Scientist: A tryptophan stands out among the strand residues of this site. The target is a DUF4440 domain-containing protein from Alphaproteobacteria, possibly just one domain of it: MTPLAQAAAREVVELHAFFVEAFTGRDRDFSRAELALAPDMLMVTPEGRRVTRTQIMAGLVNAKARADFRITISDIRPVSETEQGVLLQYVEEQYRDGETSQRVSVALFEAVPGAPCGVLWHYLQETWIAD

The starting design is an 86-residue minibinder: MEFDSDVELTPEQEELAKELAEAVVEALGAEGVAVVFGAPDPDDPDGIQYGFFVAAPDSPRAFLYYKAQGLQVVLRLEHEEERARQ

The two are predicted to dock like this:
């Protein structure tokens, strides 16, 4: 992978590690997510809901803690790249409420030197993987 | 103009896809376009093979964004078809 794709891959792993700490209640400092999301960030959930940056942050702040929540990221691959941006695809497995689920995610990153891993999230779409 | 396809196209198919994408961009004044298509799956008589192509004239960010949109639609169509078979 190129340096930009490697930076985006690190961001995927690090932000999801933060999500685990946040959603289990072990970390209530949400600045890691605030610093990573572009102002025009858009997420499309597996249910097809469009969620803005403001709504993503509200969801983190308002989520009730879950003691047994885990995320495993795998199969990160670059799909396309420009000088300033990269599109990644990856698989996310979640364990929550005694059940596992999997989704394939497509995420768009922009190179921004001041961001936590040097990239900002601009777009994320998650699609259920059927069992 | 940036152009890509998630499926392999012959040179003739690629030229036509580029012409179609350019026409849409020009007619609508669009910053980019993704065209999703389905064709009968040659390996599954009951299946559809989905693909897309994408073009954006002036913006590398728009190109990546519309490529993500095409991929998202294909992944969602494939998921829904897989679920219907279960």

How do they meet?

Colleague: The binder lays its second helix and the preceding loop across the target's strands, from around T82 to that tryptophan, W128. Every structure and outcome here is computed, with no measurement behind it. We compare each mutant of the binder with the template, meaning the best design so far.

Scientist: Would the H79A mutant be predicted to bind less well than the template?

Colleague: No, about as well. H79, in the second helix, hydrogen-bonds to the backbone of the target's W128 and rests against W128 and A130. Alanine only grazes the target, but the binder's R76 gains a backbone bond to target E126 and contact with T127, which may compensate. The template stays.

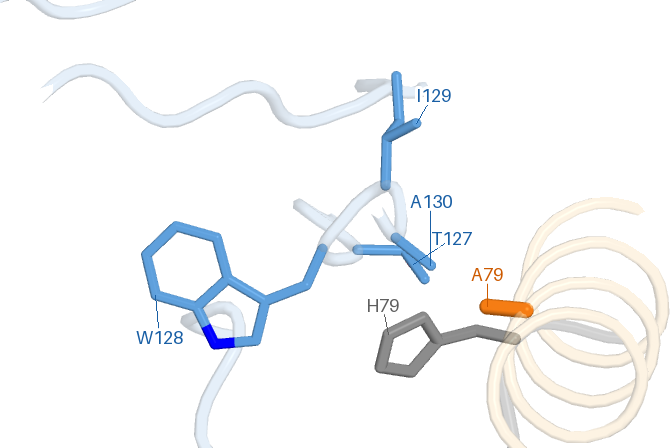
H79A beside target T127, W128, I129 and A130, with the old side chain gray, the new one orange and target residues blue. Only one of the repeated predictions is pictured each time, with dashes for its possible hydrogen bonds; the text counts only contacts that most of the models share.

Scientist: Compare the template with a mutant carrying F52L, Q72H and H79A. Which is predicted to bind more tightly?

Colleague: The mutant. In the second helix, H72 keeps the glutamine's contact with target Q125 and adds V44, perhaps because its flat ring offers more surface. Position 52, in the third strand, stays off the target, and A79 again only grazes it. The binder's P60 and L64 also gain contacts. H79A alone is neutral, but we can't divide the credit within this combination. All three mutations enter the template.

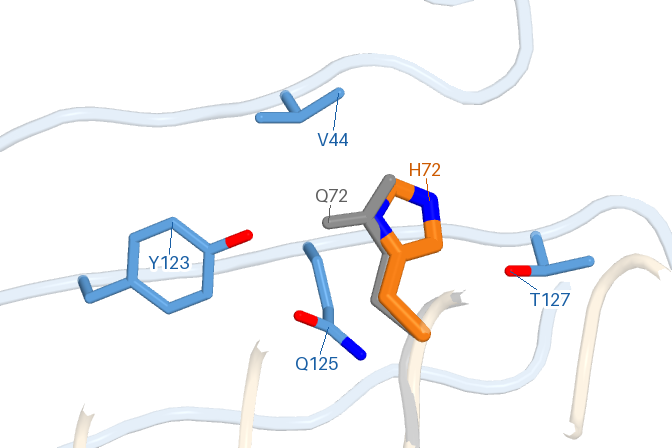
Q72H with target V44, Y123, Q125 and T127.

Scientist: Is the combination of D58N, Q69E and L71F deleterious to predicted binding?

Colleague: Yes, severely, and the mutant has no reliable placement on the target. In the template, loop residue D58 just brushes target T82, while on the helix Q69 hydrogen-bonds to target Y123 and L71 sits against V79 and V106. A charge at 69 or a bulky ring at 71 could be responsible, but neither is isolated here.

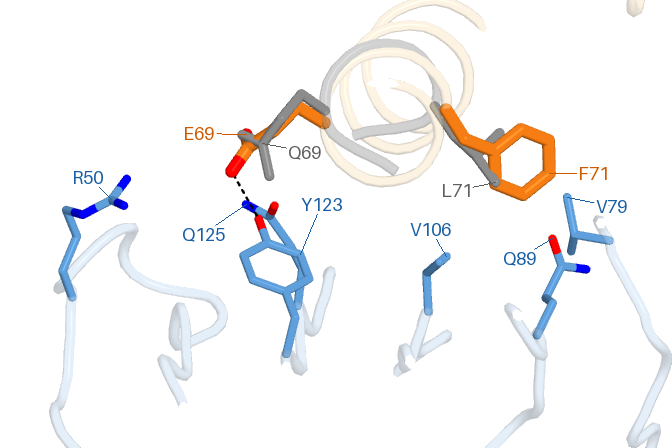
L71F and Q69E with target R50, V79, Q89, V106, Y123 and Q125.

Scientist: I'm considering ordering a mutant with L71Q, R76V and Q86Y. Is it expected to bind better or worse?

Colleague: Far worse, and its docking is uncertain. R76 in the helix and Q86 at the binder's tail touch the target only lightly. My suspicion falls on L71Q, which replaces the leucine against the target's valines with a polar amide, though the other mutations may contribute.

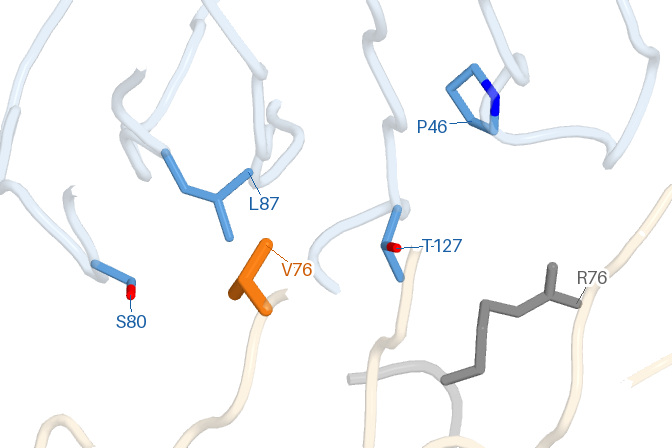
R76V, laid onto the earlier design's pose, with target P46, S80, L87 and T127.

Scientist: Would F63R weaken predicted binding?

Colleague: No, it improves it. F63, early in the second helix, only skims the target's S80 and T82. Arginine hydrogen-bonds to S80 and the backbone of E81, and the binder's D4 also gains a bond to S80. A long hydrogen-bond donor seems to suit this polar patch better than a ring. F63R joins the template.

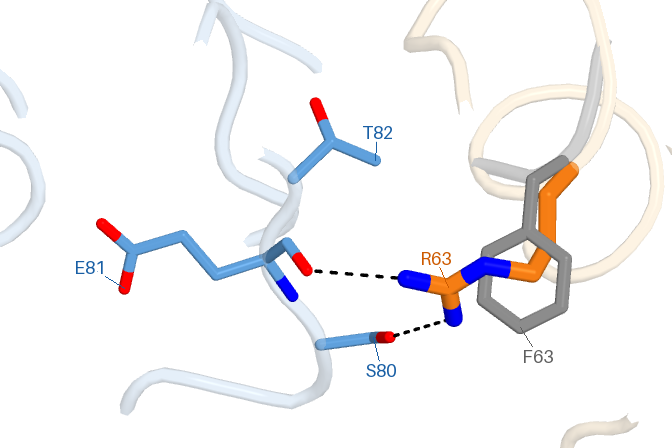
F63R with target S80, E81 and T82.

Scientist: Which does the model favor, K67L or the template?

Colleague: The template, by a wide margin. K67, one helical turn further on, lies against the target's V79 and L87. Leucine might seem a natural partner for them, yet the mutant finds no convincing binding position. Perhaps the spot needs lysine's slender chain and polar tip.

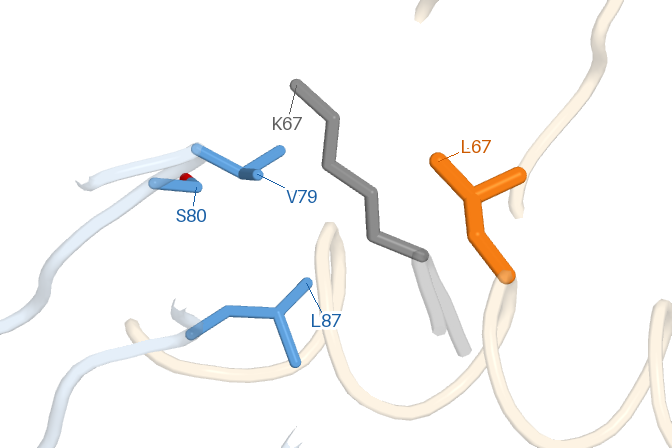
K67L, laid onto the earlier design's pose, with target V79, S80 and L87.

Scientist: Do A27E, G51I and S59N together harm predicted binding?

Colleague: Yes, greatly. Position 27 in the first helix and 51 in the third strand make no lasting target contact before or after. Loop residue 59 loses just a faint touch on target T82, and the binder's L75 even gains contact with T127. The contacts don't explain the drop; larger side chains might strain the binder's own fold.

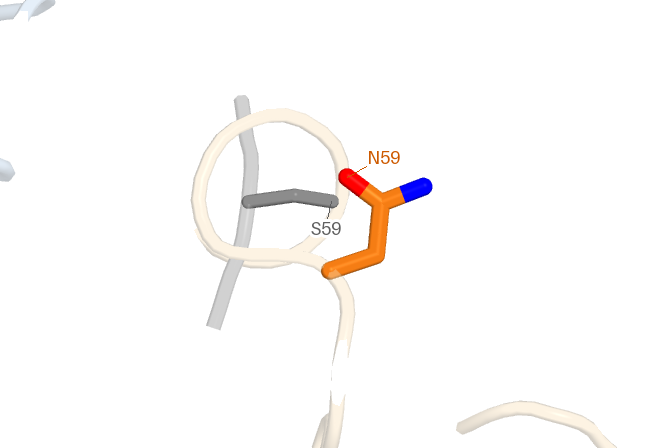
S59N, with the old binder laid onto the new pose and no target residue close enough to draw.

Scientist: If I ordered L28F, should I expect better or worse binding?

Colleague: Neither, it's predicted to be about the same. This first-helix position stays off the target with either hydrophobic side chain. Elsewhere, the binder's K67 gains a backbone bond to target V79, and L75 meets T127, without a net benefit. We keep L28.

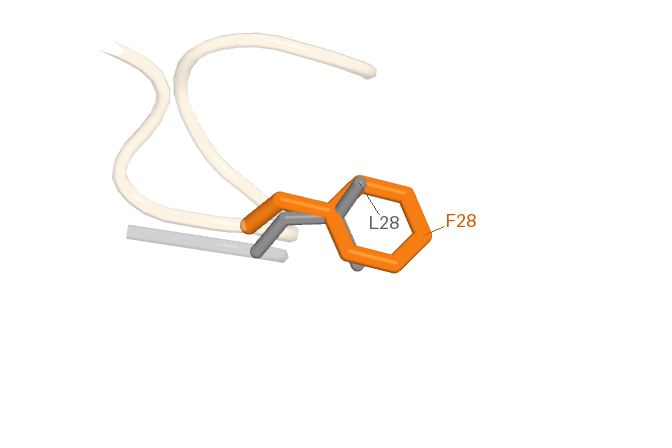
L28F, with no target residue close enough to draw.

Scientist: Would A68G bind less well than the template in the model?

Colleague: Yes, less well. A68, in the middle of the binding helix, nestles against the target's L87 and Y123, and its backbone hydrogen-bonds to Q125. Glycine leaves only glancing contacts, and gains by the binder's Q69 and H72 don't make up for that. The methyl group probably fills a small space and steadies the helix.

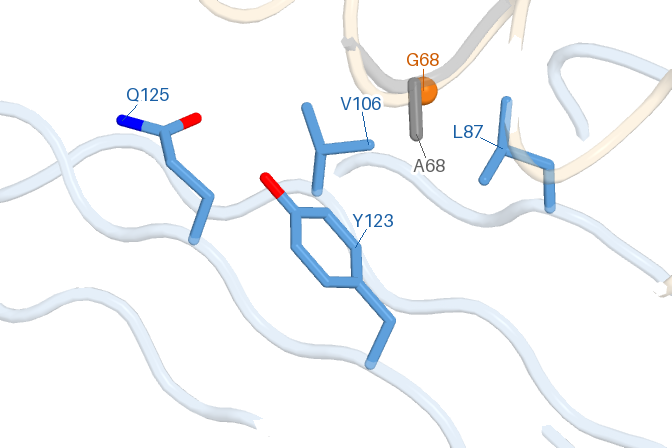
A68G with target L87, V106, Y123 and Q125.

Scientist: Between R63S and the template, which is the tighter predicted binder?

Colleague: The template. The arginine's hydrogen bonds to target S80 and the E81 backbone disappear, leaving a slight touch on T82. Serine can form hydrogen bonds too, but it is probably too short to reach those partners.

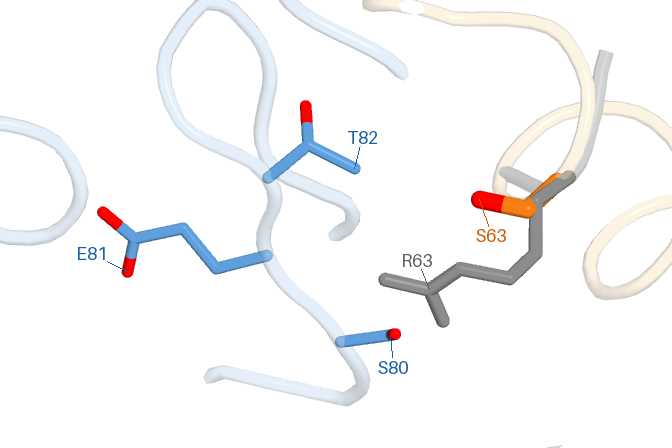
R63S with target S80, E81 and T82.

Scientist: Is a mutant with Y65F, K67I and Q69D predicted to suffer?

Colleague: Yes, heavily, with no trustworthy arrangement of the complex. All three positions are on the binding helix. Y65, against target L108 and Y123, loses its hydroxyl; K67 becomes branched and hydrophobic; and Q69, bonded to Y123, becomes shorter and charged. Position 67 echoes K67L, but no single mutation can be blamed.

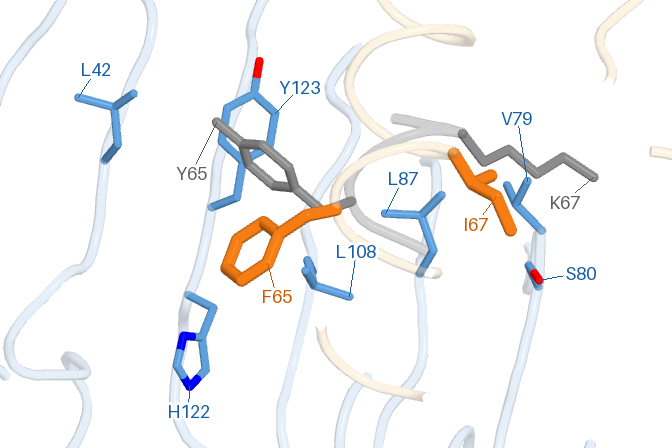
Y65F and K67I with target L42, V79, S80, L87, L108, H122 and Y123.

Scientist: Suppose I order R61D. Does predicted binding rise or fall?

Colleague: It falls sharply, and the model can't place the binder with confidence. R61, in the loop before the helix, forms salt bridges with the target's D40 and E110 and leans on H122. Aspartate would bring a negative charge toward those acids, likely turning attraction into repulsion.

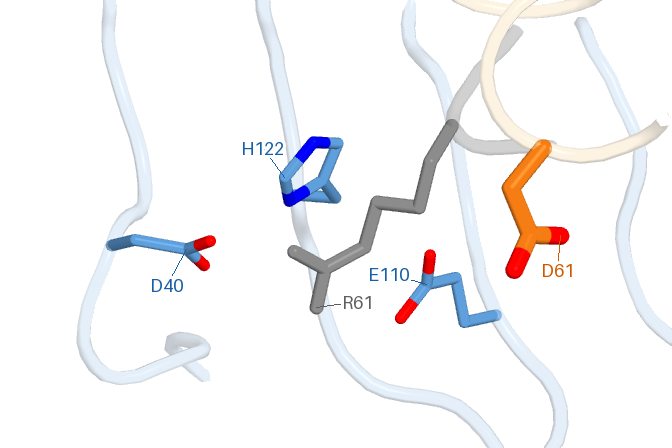
R61D, laid onto the earlier design's pose, with target D40, E110 and H122.

Scientist: Would R63A be expected to bind less well than the template?

Colleague: Yes, less well. Alanine loses the bonds to target S80 and E81 and makes no lasting contact of its own. The binder's D4 also lets go of S80, and although its E2 bonds there instead, that apparently doesn't replace the arginine.

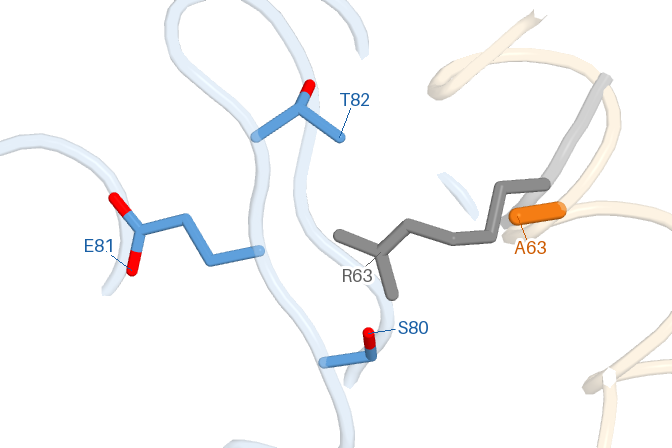
R63A with target S80, E81 and T82.

Scientist: Set Q69F against the template. Which has the stronger predicted binding?

Colleague: The template, by far; the mutant's position on the target is unresolved. Phenylalanine can't make the hydrogen bond that Q69 makes to the target's Y123, and its ring may crowd the tyrosine. The mutants containing Q69E and Q69D also fare badly, which fits a preference for a neutral amide, although they carry other mutations.

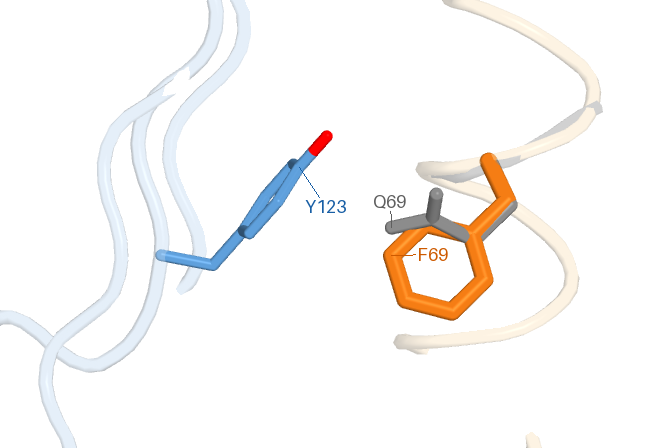
Q69F with target Y123.

Scientist: Is L28Q deleterious in the predictions?

Colleague: Yes, strongly. Neither side chain has a steady contact with the target, so the interface offers no explanation. Since phenylalanine is tolerated here and glutamine isn't, I infer that position 28 supports the binder's hydrophobic core.

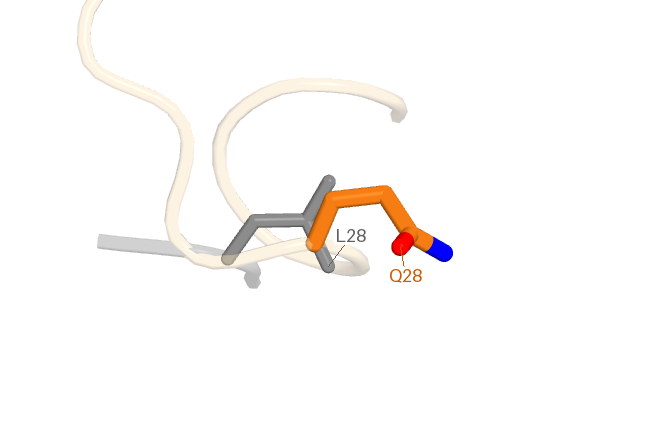
L28Q, with no target residue close enough to draw.

Scientist: I'm weighing an order for R76H. Is the forecast better or worse binding?

Colleague: About the same. R76, late in the binding helix, hydrogen-bonds to the backbone of target P46, whereas histidine only brushes T127. That bond comes and goes between designs, so it probably contributes little. The template keeps R76.

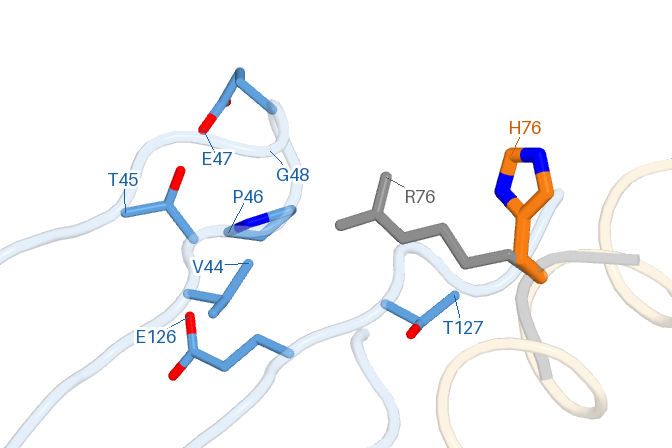
R76H with target V44, T45, P46, E47, G48, E126 and T127.

Scientist: Would E2K lower predicted binding?

Colleague: No, it raises it. Position 2, in the binder's first strand, holds no steady target contact as glutamate or lysine, so the contacts don't account for the gain. A longer-range attraction to acidic target residues such as E81 is possible, but that is conjecture. E2K enters the template.

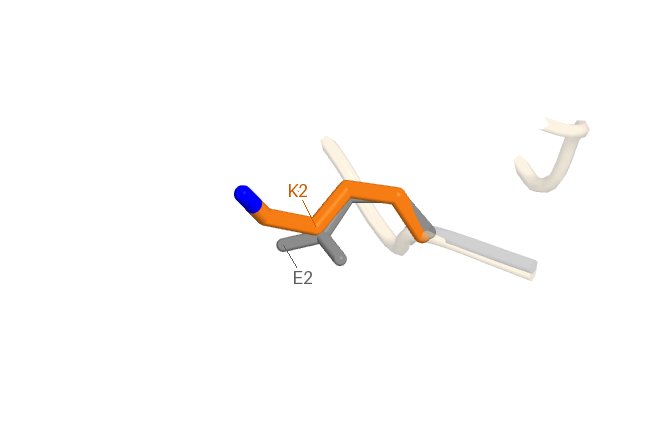
E2K, with no target residue close enough to draw.

Scientist: Compare L64M with the template. Which is modelled as binding more tightly?

Colleague: The template, by a long way, and the mutant has no dependable binding position. L64, early in the helix, is surrounded by the target's S80, E81, T82, G85, V86 and L108. Methionine is also hydrophobic, but longer, unbranched and more flexible, which suggests that shape matters here.

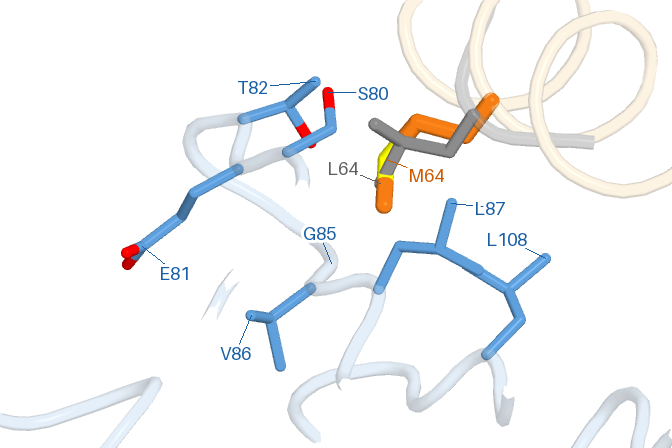
L64M with target S80, E81, T82, G85, V86, L87 and L108.

Scientist: With K2 now in the template, is R63S deleterious to predicted binding?

Colleague: Yes, and this time the drop is large. Serine again gives up the bonds to target S80 and E81. The binder's D4 also loses S80, and its P60 leaves target Q84 and G85. New bonds from P60 to target T82 and from R76 to P46 don't compensate. The arginine may help hold this whole end of the interface in place.

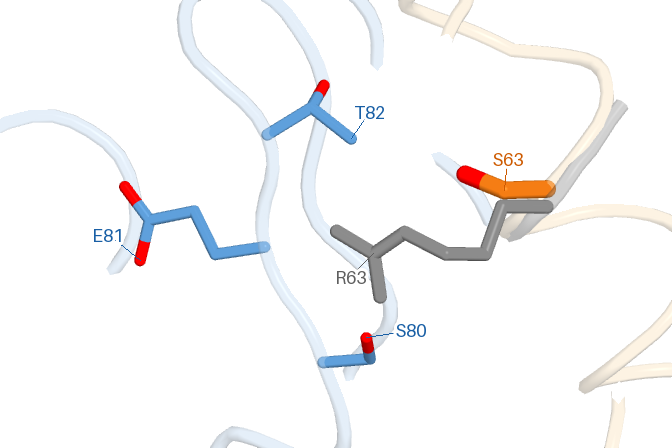
R63S with target S80, E81 and T82.

Scientist: Which design comes out best overall?

Colleague: The template carrying E2K, F52L, F63R, Q72H and H79A. It is predicted to bind far better than the starting design, with a confidently modelled interface: MKFDSDVELTPEQEELAKELAEAVVEALGAEGVAVVFGAPDPDDPDGIQYGLFVAAPDSPRARLYYKAQGLHVVLRLEAEEERARQ

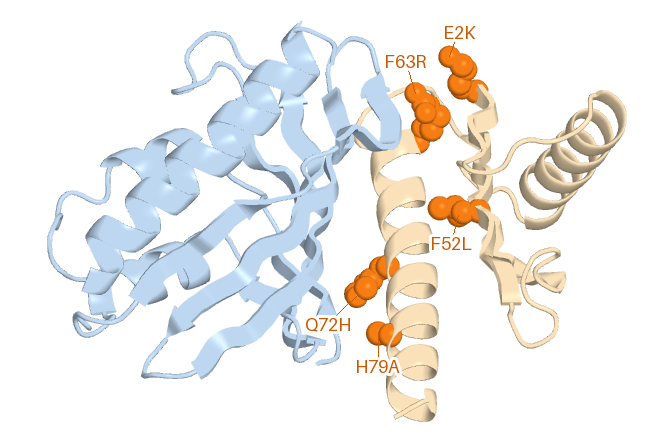
The whole final complex, target pale blue and binder pale orange, with side chains that differ from the start as orange spheres.

Scientist: So what does this target want from a binder?

Colleague: The predictions favor a helix lying across its strands, with closely fitted side chains in the middle. That means leucine at binder position 64, alanine at 68 against target L87 and Y123, and lysine at 67 along V79 and L87. The binder's Y65, L71 and L75 add hydrophobic contact, and H72 meets target V44 and Q125, though none of these is tested alone.

Around that, they favor arginine at 61 for the target's D40 and E110, arginine at 63 to reach S80 and the E81 backbone, and glutamine at 69 to bond with Y123. Positions 76 and 79, toward the target's W128, look more forgiving. Away from the interface, they prefer lysine at 2 and a hydrophobic residue at 28.

They argue against an acid at 61, short side chains at 63, glycine at 68, phenylalanine at 69 and glutamine at 28. Even plausible hydrophobic replacements, methionine at 64 and leucine at 67, carry a large predicted cost.